Target, an acyl carrier protein from Eubacteriales: MTFEKVAQILADYKDMDASEIKLESTFADLGLDSLDTVEIIMNLEDEFGISIEMSEDLKTVADVVALIDEAK

Starting binder, a nanobody (VHH): QVQLQESGGGLVQPGGSLRLSCAASGSSGILDVMGWYRQDPGKGRELVALINIRGKKLYAGSVKGRFTISRDNAKNTVYLEMSSLKPEDTAVYYCNAFRRTYYGPEEEFWGQGTQVTVSS

The site is a largely helical patch of the target. Its hydrophobic residues, Leu35, Val38, Ile41, Met42 and Met54, lie among acidic ones, including Asp33, Asp36, Glu39 and Asp46. Residues are numbered sequentially along each chain, not by an antibody scheme. All structures and changes in binding here are predictions, with nothing measured. Each variant is built on the current lead, the best design so far, and compared with it.

Problem: Predict the direction in which Arg100Ile, in the binder's CDR3, shifts affinity for the target.

Solution: Downward; affinity likely drops sharply. Arg100 forms salt bridges with the target's Asp33 and Asp36, hydrogen-bonds to Tyr13 and lies against Leu35. Isoleucine cannot supply those polar interactions, and the variant has no reliable docking position.

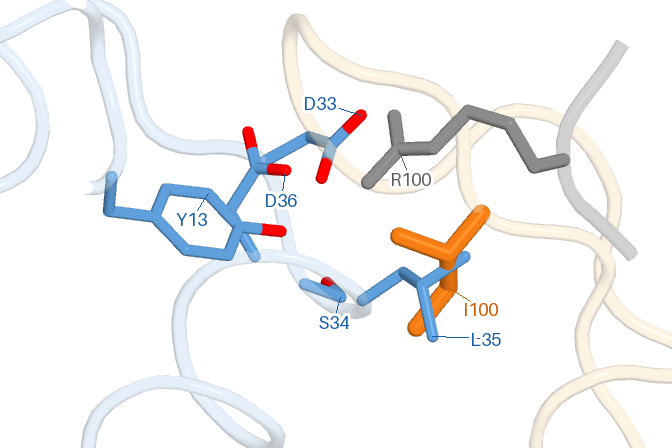
Arg100Ile laid onto the earlier pose near Tyr13, Asp33, Leu35 and Asp36, with the old side chain gray, the new one orange and target residues blue. These views use one predicted model apiece and draw its polar contacts as dashes; the description keeps to bonds found in a majority of the models.

Problem: Does Arg100Glu make this nanobody a better binder?

Solution: No, a far worse one by prediction. No convincing complex emerges. Glutamate is polar, but it would bring a negative charge to the target's Asp33 and Asp36, probably turning attraction into repulsion.

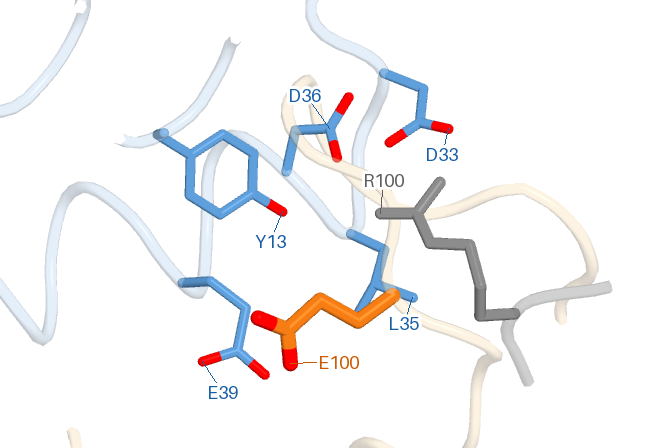
Arg100Glu laid onto the earlier pose near Tyr13, Asp33, Leu35 and Asp36.

Problem: Can the Leu50Ser variant, altered in CDR2, out-bind the current lead?

Solution: No, it is expected to fall short. Leu50 rests against the target's Val38, whereas the serine variant cannot be placed with confidence. A small polar side chain presumably leaves that hydrophobic surface poorly covered.

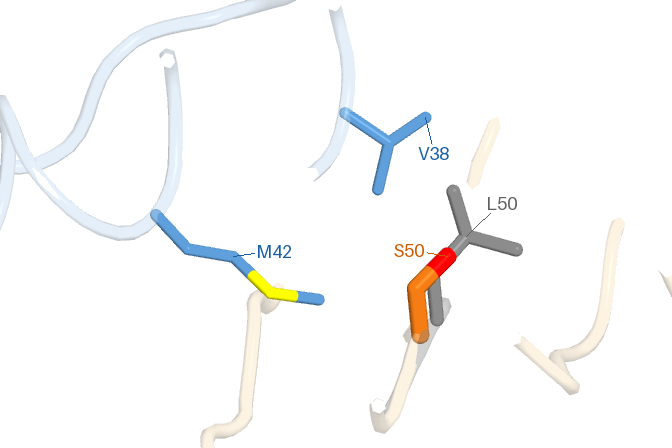
Leu50Ser with the target's Val38 and Met42.

Problem: What does Arg99Ser, in CDR3, do to affinity for the target?

Solution: It leaves predicted affinity about where it was. Arg99 only grazes the target's Leu35, and serine makes no lasting contact. An arginine seems to gain little merely from being near an acidic site. The lead keeps Arg99.

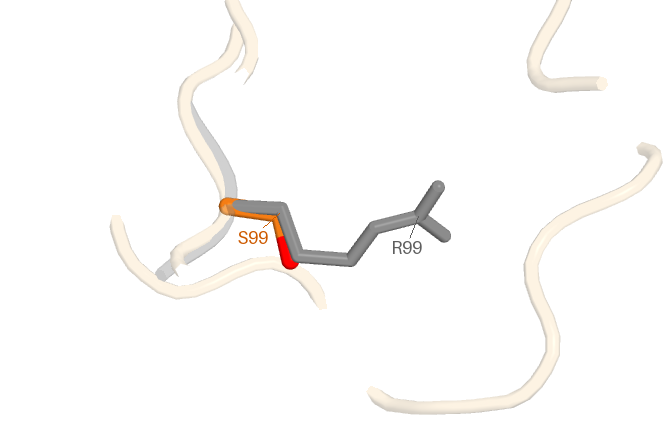
Arg99Ser, with no target residue close enough to be drawn.

Problem: Leu50Lys: keep or toss, as far as binding goes?

Solution: Toss; modelled binding worsens greatly. Leucine's contact with the target's Val38 gives way to an uncertain pose. Although the target is acidic overall, this spot is hydrophobic, and burying a charge here is probably costly.

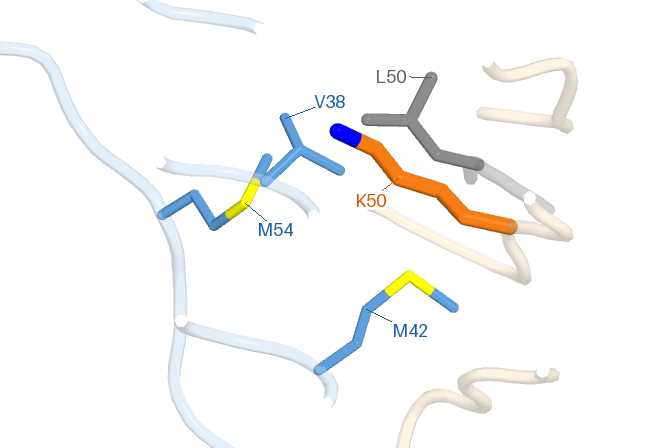
Leu50Lys with the target's Val38, Met42 and Met54.

Problem: Is the Phe98Met variant, changed in CDR3, worth pursuing for binding?

Solution: Yes, it is predicted to bind better. Phe98 touches the target's Ser34, while methionine touches both Ser34 and Leu35. A flexible hydrophobic chain may follow the helix surface more closely than a rigid ring does. This variant becomes the current lead.

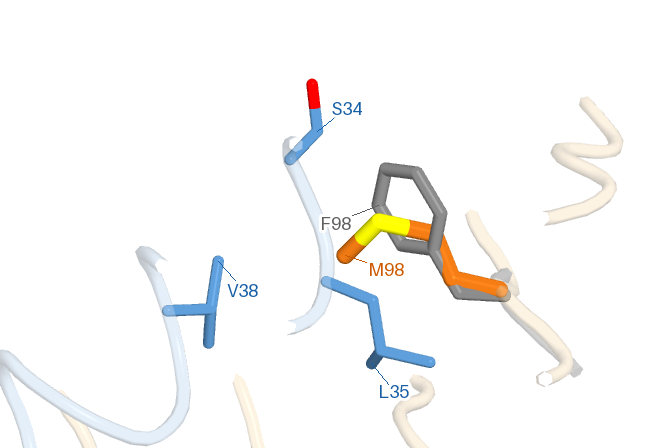
Phe98Met with the target's Ser34, Leu35 and Val38.

Problem: Which way does Arg100Trp shift affinity?

Solution: Downward; affinity likely drops. In the current lead, Arg100 pairs with the target's Asp33 and Asp36 and contacts Leu35. The variant docks differently, with tryptophan against Ser34, Thr37 and Met54. That new packing apparently fails to make up for the lost salt bridges.

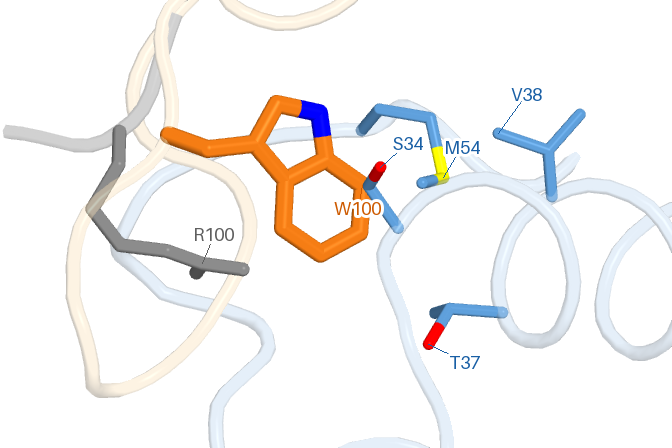
Arg100Trp with the old binder laid onto the new pose, near the target's Ser34, Thr37, Val38 and Met54.

Problem: Does Asn52Gly, in CDR2, make for a better binder?

Solution: No, the prediction is a far worse one. Asn52 hydrogen-bonds to the target's Glu39 and fits against Glu39 and Met42. Glycine removes the side chain and may also loosen the loop, which could explain why no dependable pose is found.

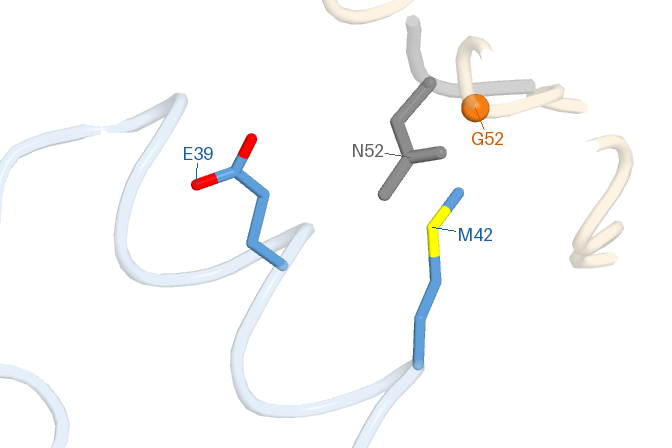
Asn52Gly with the target's Glu39 and Met42.

Problem: Can the Asp32Phe variant, altered in CDR1, out-bind the current lead?

Solution: No, its computed binding falls short. Both aspartate and phenylalanine lie against the target's Leu35. A hydrophobic ring might seem the more natural partner for leucine, but it finds no additional partners, and the contacts do not explain the decline.

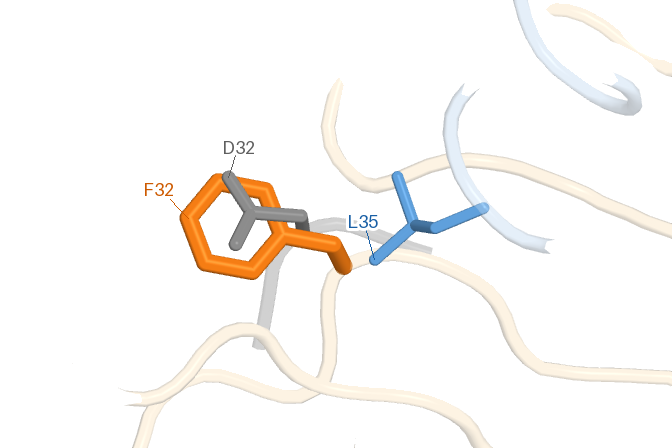
Asp32Phe with the target's Leu35.

Problem: What happens to affinity with Arg100Pro?

Solution: The mutation is expected to reduce it. Proline retains the contact with the target's Leu35 but gives up the salt bridges to Asp33 and Asp36. Hydrophobic contact alone appears insufficient here, though the contacts do not tell us why proline costs less than isoleucine did.

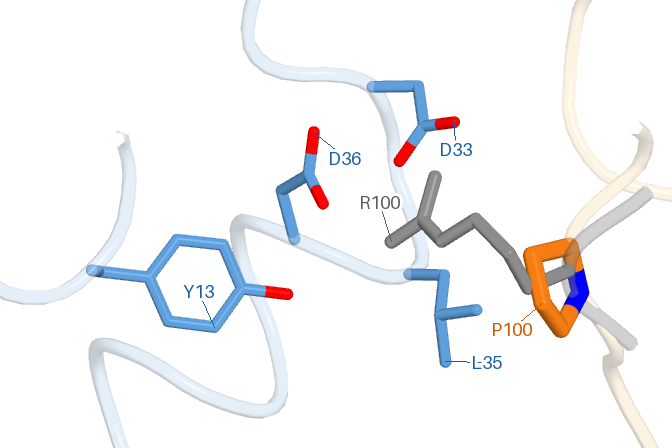
Arg100Pro with the target's Tyr13, Asp33, Leu35 and Asp36.

Problem: Should we keep or toss Leu50Phe?

Solution: Toss; predicted binding worsens. Phenylalanine meets the target's Val38 as leucine does, but other contacts shift. The binder's Val33 gains contact with Glu39, and its Glu106 gains a hydrogen bond to the backbone of Ser34. In the framework, Gly61 loses its backbone hydrogen bond to the target's Glu53, and Lys64 now touches Ser51 without hydrogen-bonding to it. Those losses may outweigh the gains.

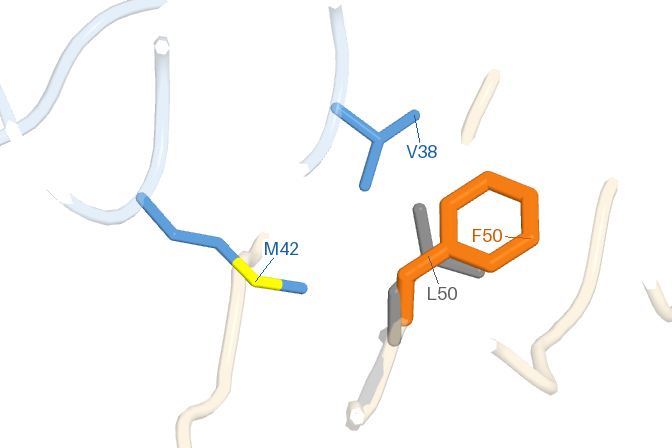
Leu50Phe with the target's Val38 and Met42.

Problem: Is the Ile51Gly variant, changed in CDR2, worth pursuing?

Solution: Not for binding, which is modelled as roughly unchanged. Isoleucine and glycine each just brush the target's Met42, suggesting that this side chain adds little to the interface. The lead keeps Ile51.

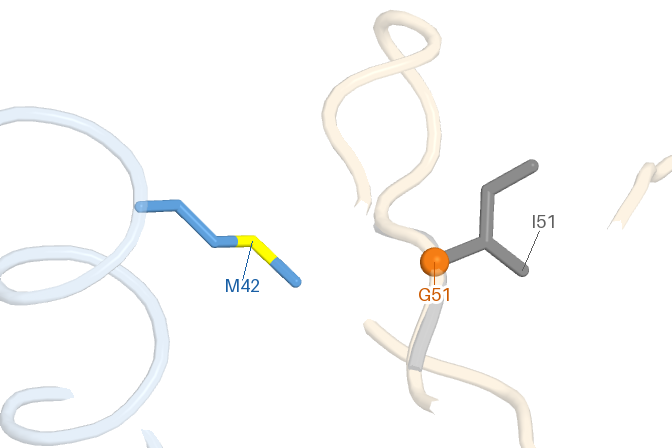
Ile51Gly with the target's Met42.

Problem: Predict how Arg100Ile shifts affinity now that the lead carries Met98.

Solution: Downward; affinity again likely drops sharply. Arginine's salt bridges to the target's Asp33 and Asp36 are no longer possible, and the docking is once more uncertain. Met98 does not seem to lessen the need for them.

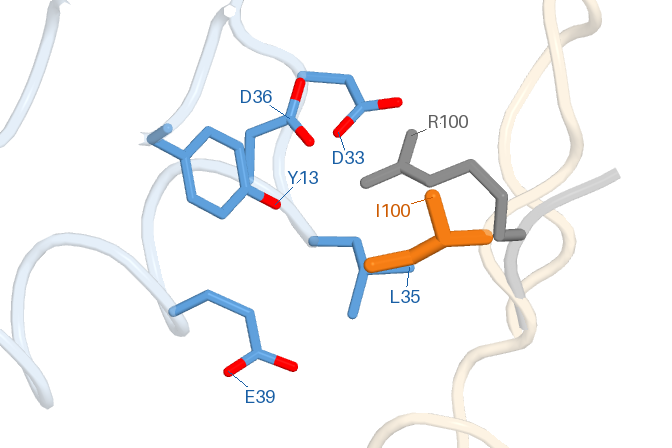
Arg100Ile laid onto the earlier design's pose near the target's Tyr13, Asp33, Leu35 and Asp36.

Problem: Does Ile51Val make this a better binder?

Solution: No, it is predicted to be much the same. Valine, like isoleucine, only skims the target's Met42. The neighboring Asn52 loses its packing against Glu39, with no evident cost. Ile51 stays.

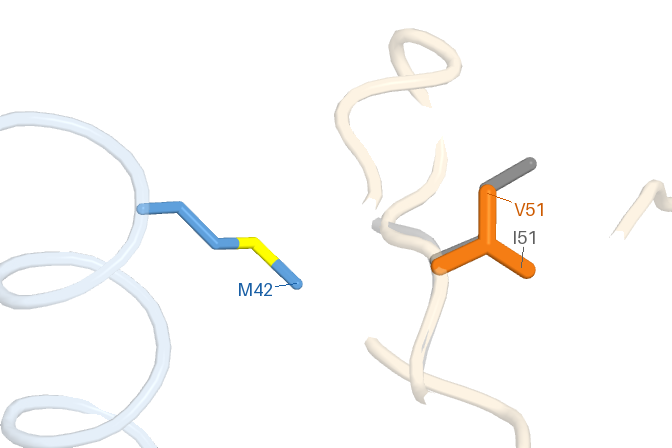
Ile51Val with the target's Met42.

Problem: Can the Leu50Tyr variant out-bind the current lead?

Solution: Yes, by prediction it can. Tyrosine sits against the target's Val38, as leucine did. Ring size alone cannot be the reason, since phenylalanine fared worse on the same background. The hydroxyl may suit a partly exposed position, but no hydrogen bond from it is seen, so the contacts leave the gain unexplained. Tyr50 joins Met98 in the current lead.

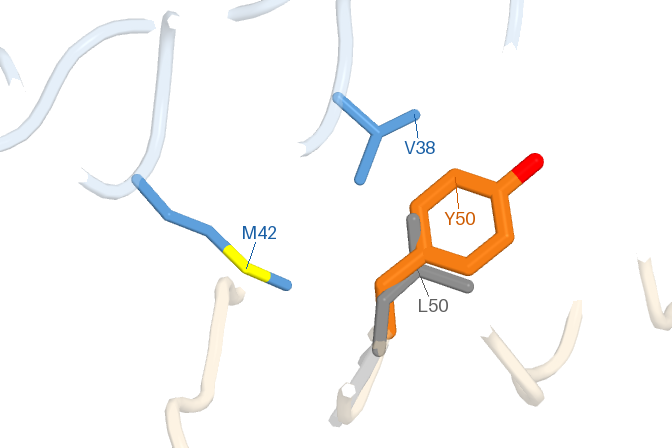
Leu50Tyr with the target's Val38 and Met42.

Problem: What does Glu106Ala, in CDR3, do to affinity?

Solution: It raises the expected affinity. Glu106 presses against the target's Asp33, bringing negative charges together. Alanine removes that pairing, hydrogen-bonds to Asp33 through its backbone and contacts Leu35. Relief of repulsion, perhaps with a closer fit, is the likely cause. The current lead now carries Ala106 as well.

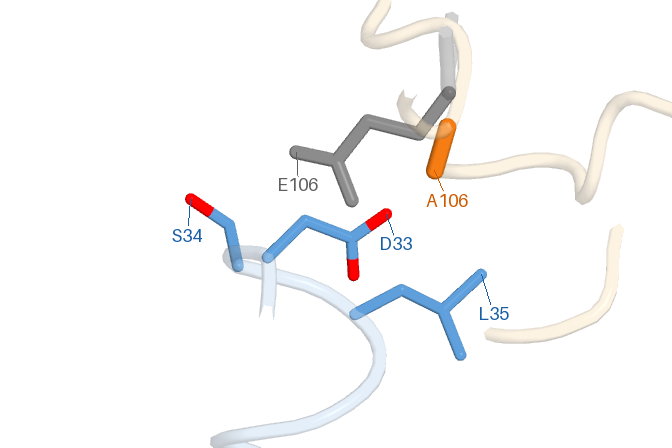
Glu106Ala with the target's Asp33, Ser34 and Leu35.

Problem: Val33Ile, in CDR1: keep or toss?

Solution: Either; computed binding hardly moves. The binder's Val33 touches the target's Leu35, and isoleucine also reaches Val38 and Glu39. Meanwhile the binder's Lys56 loses a hydrogen bond to Asn43, so gain and loss may cancel. The lead keeps Val33.

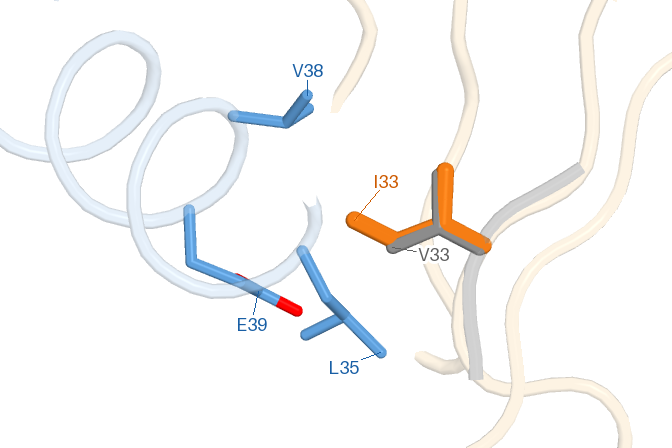
Val33Ile with the target's Leu35, Val38 and Glu39.

Problem: Is the Asn52Leu variant worth pursuing for binding?

Solution: No, it is predicted to bind far worse. Leucine preserves the contact with the target's Met42 but cannot hydrogen-bond to Glu39. The binder's Arg54 also loses its salt bridge to Glu39, and a new hydrogen bond from Lys56 to the backbone of Met42 evidently does not compensate. Together with the glycine result, this suggests that asparagine's amide helps organize the polar contacts around Glu39.

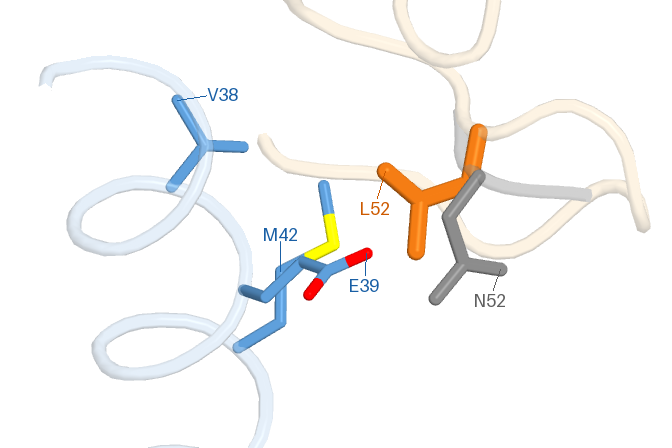
Asn52Leu with the target's Val38, Glu39 and Met42.

The best design overall carries Leu50Tyr, Phe98Met and Glu106Ala. It is predicted to bind far better than the starting nanobody, although confidence in its modelled interface is only moderate.

Final sequence: QVQLQESGGGLVQPGGSLRLSCAASGSSGILDVMGWYRQDPGKGRELVAYINIRGKKLYAGSVKGRFTISRDNAKNTVYLEMSSLKPEDTAVYYCNAMRRTYYGPAEEFWGQGTQVTVSS

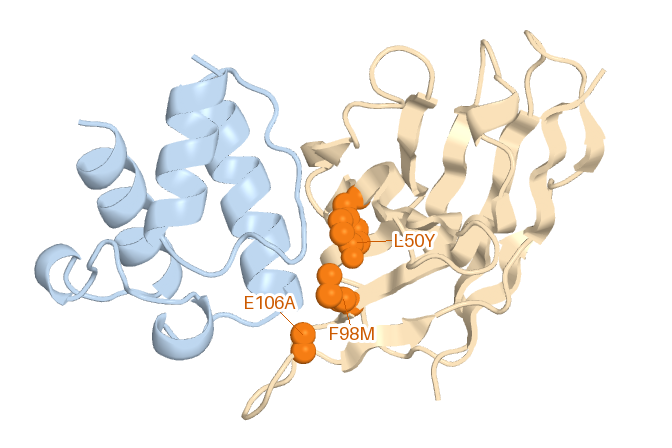
The whole final complex, with the target pale blue, the binder pale orange and the side chains that differ from the start shown as orange spheres.

For this target, the predictions favor a binder that covers the hydrophobic patch and gives the surrounding acids positive or hydrogen-bonding partners. The binder's Arg100 and Asn52 appear essential, since every replacement tried weakens predicted binding. In the final model, Arg100 pairs with the target's Asp36, hydrogen-bonds to Tyr13 and lies against Leu35, while Asn52 and Arg54 both engage Glu39. The binder's Lys56 meets Asn43 and Asp46, its Leu47 and Leu58 cover Met54, and Leu58 also reaches Ile41 and Met42. Positions 47, 54, 56 and 58 are not varied, so their importance is inferred from the structure alone.

Elsewhere, the predictions favor flexible, hydrophobic methionine at binder position 98, against the target's Ser34 and Leu35, and small, neutral alanine at 106, beside Asp33. At 50, over Val38, they favor tyrosine, then leucine, ahead of phenylalanine, serine or lysine. Positions 33, 51 and 99 tolerate the changes tried without benefit. The things to avoid are negative charge facing the target's aspartates, a lysine against Val38, phenylalanine at binder position 32, and trading a well-placed hydrogen bond or salt bridge for hydrophobic bulk.